# A nanobody against a Chloroflexota antitoxin, swap by swap

The target was an antitoxin from unclassified Chloroflexota.

Target sequence: MTGEDFDELVKLLRDLRRKTGILAELFPVVSLWQREFTSEQKRAIKDVDEAWEKFHQKARVLGGLVD

Starting nanobody, numbered sequentially along the chain: QVQLQESGGGSVQAGGSLRLSCVASGSSFIILHADWYRQAPGKQRELVAGISLGGRTTYGDFVKGRFTISRDNAKNTVYLQMDSLKPEDTAVYYCAAFILFLDGSLEYYWGHGTQVTVSS

The two are predicted to dock like this:
Amino acid sequence: MTGEDFDELVKLLRDLRRKTGILAELFPVVSLWQREFTSEQKRAIKDVDEAWEKFHQKARVLGGLVD
Amino acid sequence: QVQLQESGGGSVQAGGSLRLSCVASGSSFIILHADWYRQAPGKQRELVAGISLGGRTTYGDFVKGRFTISRDNAKNTVYLQMDSLKPEDTAVYYCAAFILFLDGSLEYYWGHGTQVTVSS
């Protein structure tokens, strides 16, 4: 594992944490029981999904640990 | 913090169906990503299916369209519908999940497992 690989993993994790923070501010726990989401909630969910996939895929490649 | 509890396991004949449930309980959290794993005696644990917060799904190659993962966010529950079961599907099935808490922390949890036995 190179320093550049580790730096990228950290960057992806930081981006994921930033976007999950935005999601948490939009989703009080009770509101996750709603059937309809606002446009802002839908956007935040999409952003977290994309950040999660980038982080998760990178972590699997570098560590071989997410099995 | 959070507990994952599987249920719905049991014994069925080959060709039968089972529906597994994984209920997450606790306060102030979101299931960010959930997986079903399985492990048969003497074998390595293997990924069965995964589902993201947005509903994107993945499946192990051996599933071949027989299983379906889904989630109900209102109930904090993840499901695995298992159809066309084969004896080689006999295993303990585990739920695992990445949990996002309201304070922003992200933690990984495993359930205790539920036994699935498929008779020929």

All structures and binding effects described here were computed, and none was tested by experiment.

## CDR2 and the neighbouring loops

In step 1, the predicted affinity conferred by L53→V and L106→K trailed that of the starting design, which remained the current lead. Binder L53, in CDR2, had rested against target I45, while L106, in CDR3, had no steady partner. The variant could not be placed reliably on the target. Valine may have been too short to reach I45, but the two swaps were not tested separately.

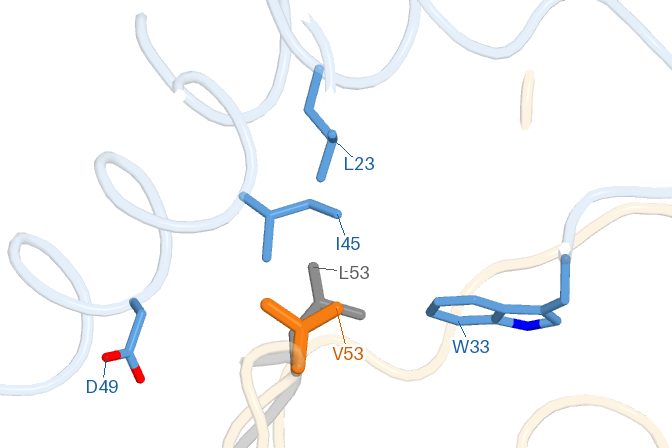
L53→V near target L23, W33, I45 and D49, with the old side chain gray, the new one orange and target residues blue. Only one of the repeated predictions is pictured each time, with dashes for its possible hydrogen bonds; some don't hold up in repeat predictions, and the text doesn't count them.

In step 2, modelled affinity after G54→E stood below that of the current lead. The backbone of this CDR2 glycine had hydrogen-bonded to target D49, and with glutamate no dependable pose emerged. Adding bulk and negative charge beside an aspartate plausibly caused both crowding and repulsion.

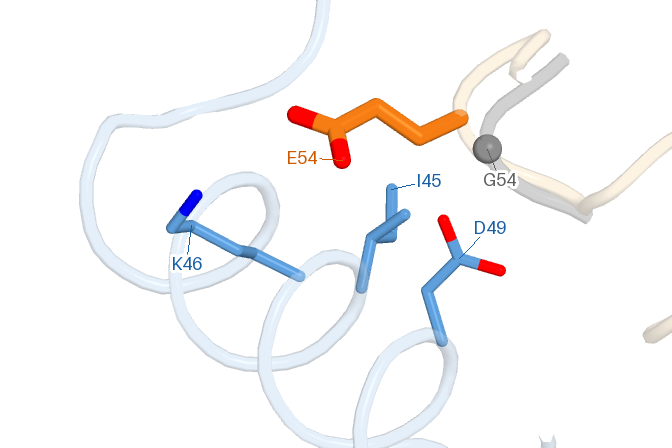
G54→E beside target I45, K46 and D49.

In step 3, the S28→R variant's predicted affinity was roughly maintained, and the swap was not kept. In CDR1, serine had only grazed target V29, and arginine found no lasting partner, suggesting that this position contributed little.

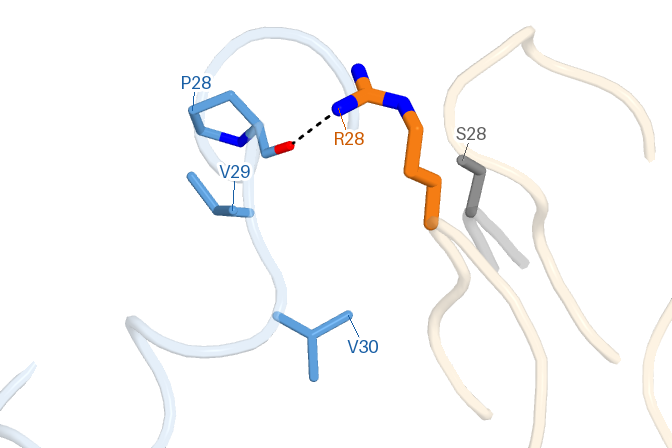
S28→R beside target P28, V29 and V30.

Carrying H33→L and L102→F in step 4, the binder was predicted to bind less well than the current lead. H33, in CDR1, had both packed against and hydrogen-bonded to target W52, whereas L102, in CDR3, had just brushed target A24. The new binding mode was uncertain. A leucine side chain cannot replace histidine's hydrogen bond, although the larger phenylalanine could also have been responsible.

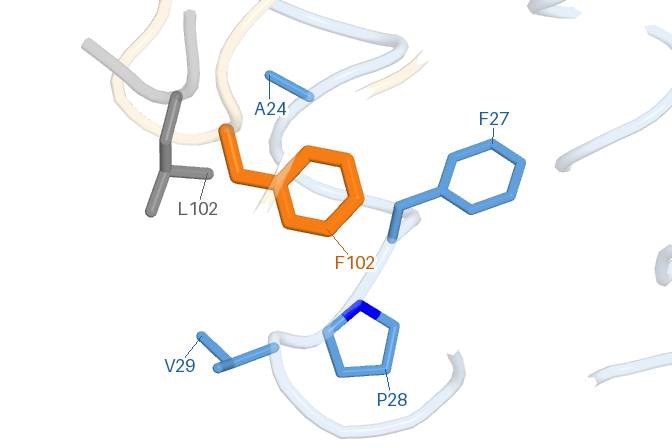
L102→F near target A24, F27, P28 and V29.

In step 5, the CDR2 swap L53→K weakened computed binding. Leucine's contact with target I45 gave way to an unresolved pose. Lysine is long enough to reach, but burying its charged tip against a hydrophobic surface would probably be costly.

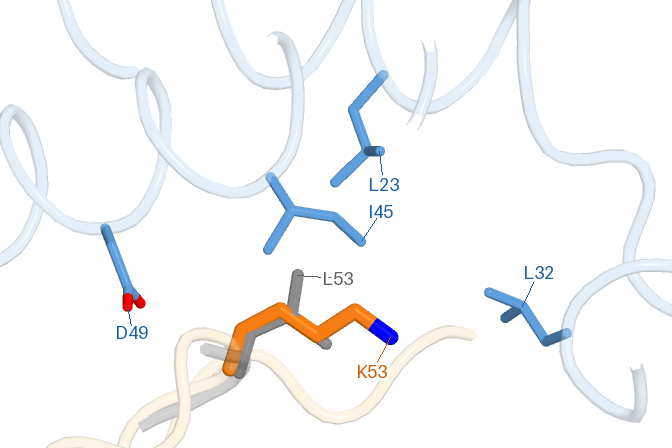
L53→K, laid onto the earlier design's pose, near target L23, L32, I45 and D49.

In step 6, modelling suggested that H33→N with G54→S loosened binding relative to the current lead. The original residues had hydrogen-bonded to target W52 and D49, respectively, and the variant had no convincing placement. Asparagine lacks histidine's ring, and serine allows fewer backbone conformations than glycine, so either swap could have mattered.

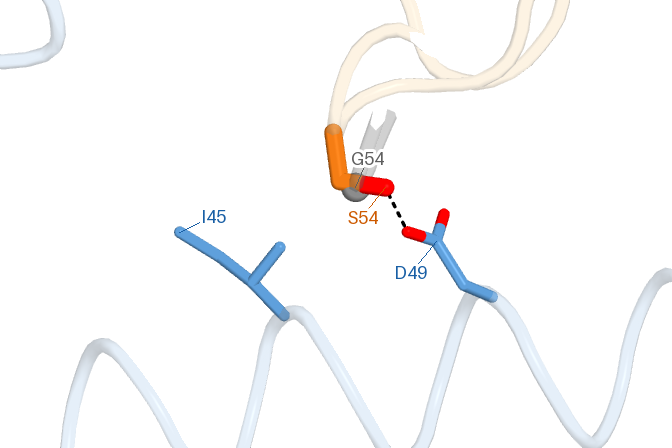
G54→S beside target I45 and D49.

In step 7, the affinity expected from S28→I and L53→T fell short of the current lead's. The light touch on target V29 and the packing against target I45 could no longer be assessed, because the pose was unreliable. Threonine, shorter and more polar than leucine, was the likelier cause, though it was not tested alone.

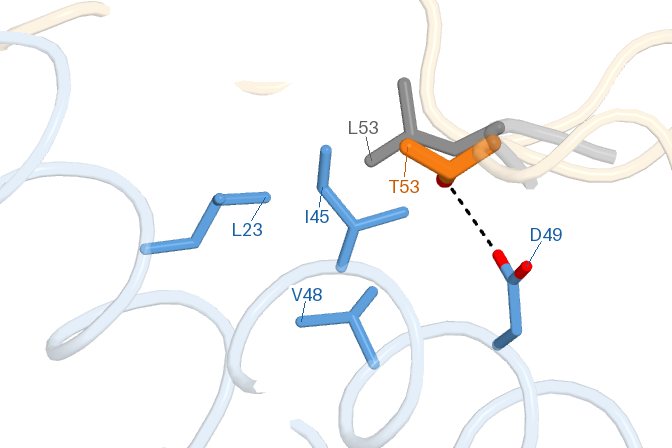
L53→T near target L23, I45, V48 and D49.

## The target helix around W52

In step 8, predicted affinity after S28→R and F98→L stood above that of the starting design, and this variant became the current lead. R28 only grazed target V29, as serine had, and L98, in CDR3, packed against target W52, as phenylalanine had. The whole binder shifted, however. Framework Y37 gained a hydrogen bond to target H56, framework L47 settled against target R60, and binder S52 packed against target D49. In exchange, binder I30 left target L23, and G54 lost its backbone bond to D49.

Since S28→R alone had been neutral, the gain pointed to F98→L, by itself or in combination. A smaller hydrophobic side chain may have let the nanobody reseat and bring more of its framework into contact.

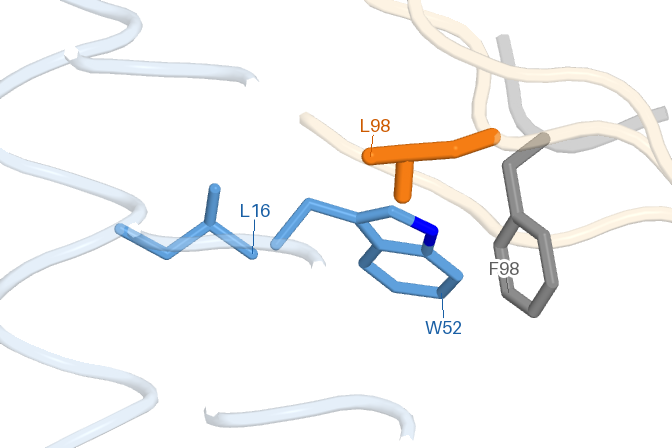
F98→L beside target L16 and W52.

In step 9, the computed affinity of the variant with L53→A and Y108→L decreased sharply. Binder L53 had lain against target I45, and Y108, in CDR3, against target W52. No trustworthy pose remained. Both swaps made side chains smaller, probably removing support at two places at once.

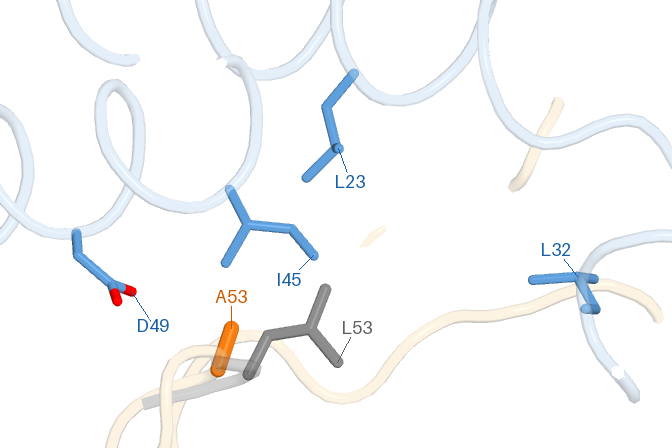
L53→A near target L23, L32, I45 and D49.

Carrying R28→I and R56→S in step 10, the binder was impaired in predicted binding relative to the current lead. R56, in CDR2, had hydrogen-bonded to the backbone of target D49 and formed a salt bridge with target E53, while R28 had scarcely reached target V29. Neither replacement held a steady contact. Losing a long, positive side chain beside this acidic stretch was the likelier explanation.

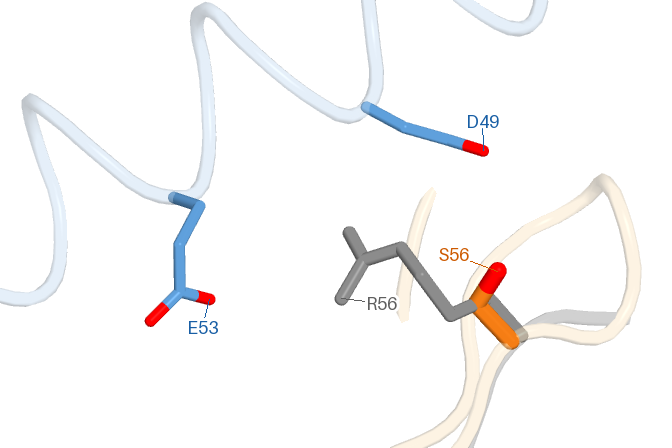
R56→S near target D49 and E53.

## CDR1, the target's V29 loop and the helix nearby

In step 11, the CDR1 swap I30→N strengthened predicted binding and was carried forward. Isoleucine had leaned on target L32. Asparagine kept that contact, added packing against target V29 and hydrogen-bonded to its backbone. Loops often leave backbone groups exposed, which may explain why an amide suited a spot lined with hydrophobic side chains. The gain came even though binder R56 lost its salt bridge to target E53 and binder L100 lost its packing against target A24.

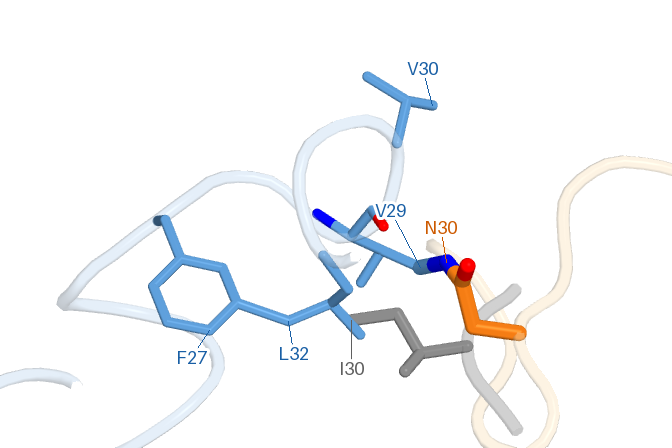
I30→N beside target F27, V29, V30 and L32.

In step 12, modelling suggested that G54→F with Y108→V greatly loosened binding compared with the current lead. G54 had lightly touched target I45 and D49, and Y108 had packed against target W52 and L65. The variant found no well-defined position. A ring may not have fitted where glycine sat, and valine may have left a gap where tyrosine had been.

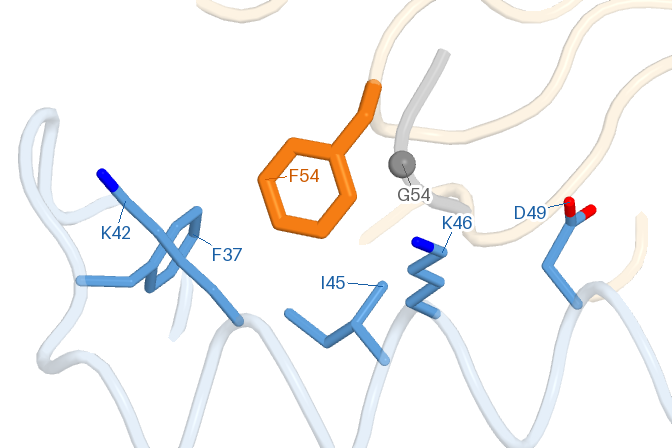
G54→F near target F37, K42, I45, K46 and D49.

In step 13, the predicted affinity conferred by N30→I and H33→K lagged far behind the current lead's, and the pose became uncertain. The first swap undid the previous gain, removing the amide that bonded to target V29. The second replaced the ring against target W52 with a flexible, charged chain, which probably added to the loss.

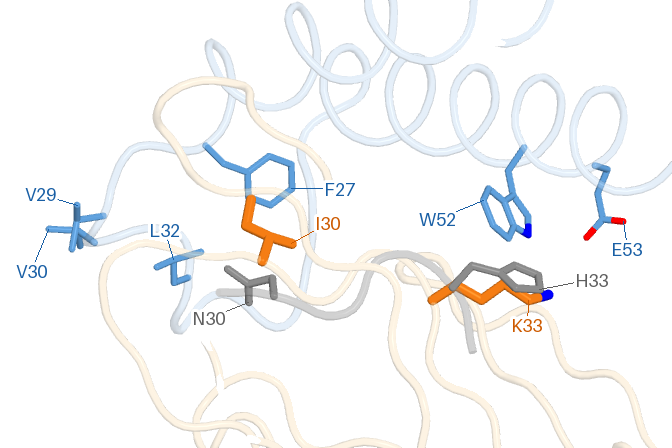
N30→I and H33→K with target F27, V29, V30, L32, W52 and E53.

## CDR2 and CDR3 across the target's helices

In step 14, modelled affinity after S52→Y and L106→I stood far above that of the current lead, and both swaps were kept. In CDR2, serine had hydrogen-bonded to and packed against target D49. Tyrosine gave up that bond but lay across target D49, W52 and E53. In CDR3, isoleucine retained leucine's contacts with target L16 and T20 and added target R17. Binder R56 also recovered its salt bridge to E53. Broader packing plausibly outweighed the lost hydrogen bond, but neither swap could be credited alone.

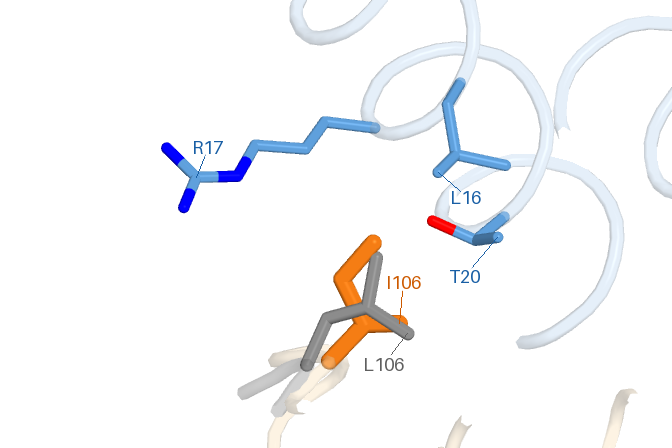
L106→I beside target L16, R17 and T20.

In step 15, the predicted affinity of the variant with L98→V and Y108→N dropped steeply. Both CDR3 residues had pressed against target W52, with Y108 also reaching target L65, and their replacements gave no reliable complex. Shortening both, and making one a small amide, probably left the tryptophan poorly covered.

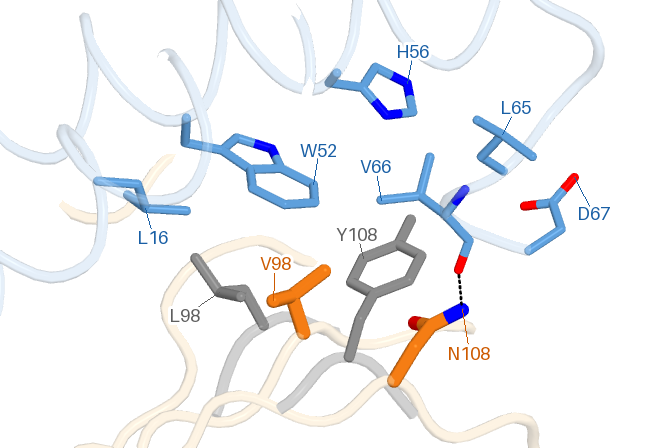
Y108→N and L98→V with target L16, W52, H56, L65, V66 and D67.

Carrying L100→I and Y108→I in step 16, the binder was expected to bind far more weakly than the current lead. L100, in CDR3, had only skimmed target L23 and A24, whereas Y108 had spanned target W52 and L65. The new contacts could not be established. If the tyrosine swap was the main cause, hydrophobicity alone could not replace its broad, flat ring.

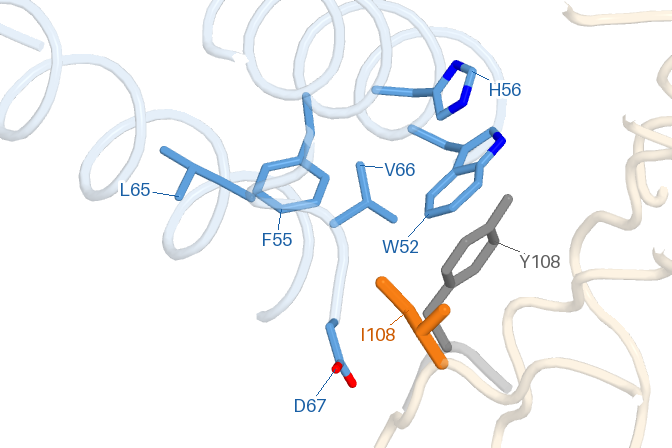
Y108→I near target W52, F55, H56, L65, V66 and D67.

In step 17, the CDR2 swap L53→E greatly weakened predicted binding. In the current lead, leucine nestled among target L23, L32 and I45, and its backbone hydrogen-bonded to target D49. Glutamate left no credible pose, probably because it brought a negative charge into a hydrophobic patch beside an aspartate.

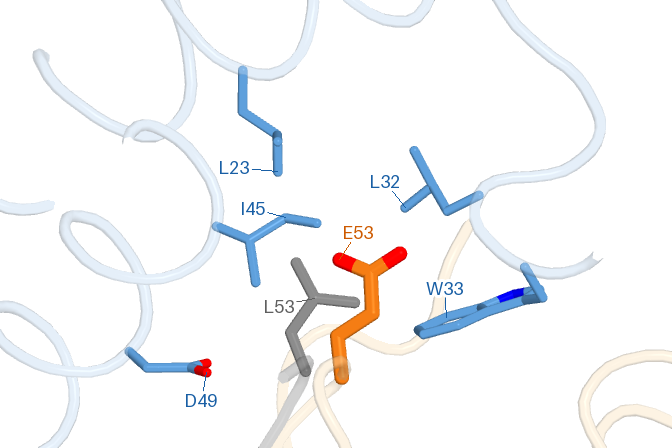
L53→E, laid onto the earlier design's pose, near target L23, L32, W33, I45 and D49.

## The whole interface

The best design came from step 14 and carried S28→R, I30→N, S52→Y, F98→L and L106→I. Its interface was modelled with confidence, and it was predicted to bind far better than the starting nanobody.

Final sequence: QVQLQESGGGSVQAGGSLRLSCVASGSRFNILHADWYRQAPGKQRELVAGIYLGGRTTYGDFVKGRFTISRDNAKNTVYLQMDSLKPEDTAVYYCAALILFLDGSIEYYWGHGTQVTVSS

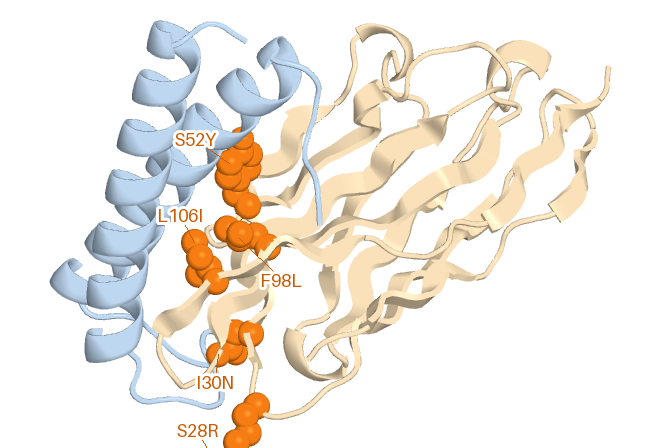
The final complex, with the target pale blue, the binder pale orange and the side chains that differ from the start as orange spheres.

The predictions favored a binder that surrounded target W52, using a hydrogen-bonding histidine at 33, leucine at 98 and tyrosines at 52 and 108. Along the same helix, they favored binder L53 in the hydrophobic patch at target I45, glycine at 54 close to target D49, and arginine at 56 facing target E53. Framework Y37 and L47 extended the interface to target H56 and R60.

Around this core, they favored binder I106 against target L16, R17 and T20, and a small amide at binder position 30, although in the final model N30 kept only its packing against target L32. Binder position 28 appeared to matter little.

The clearest things to avoid, judging from single swaps, were a charge of either sign at binder position 53 and glutamate at 54. Every variant that shortened L53, put another residue at 54, or replaced H33 or Y108 also lost predicted affinity, though that further evidence came from paired swaps.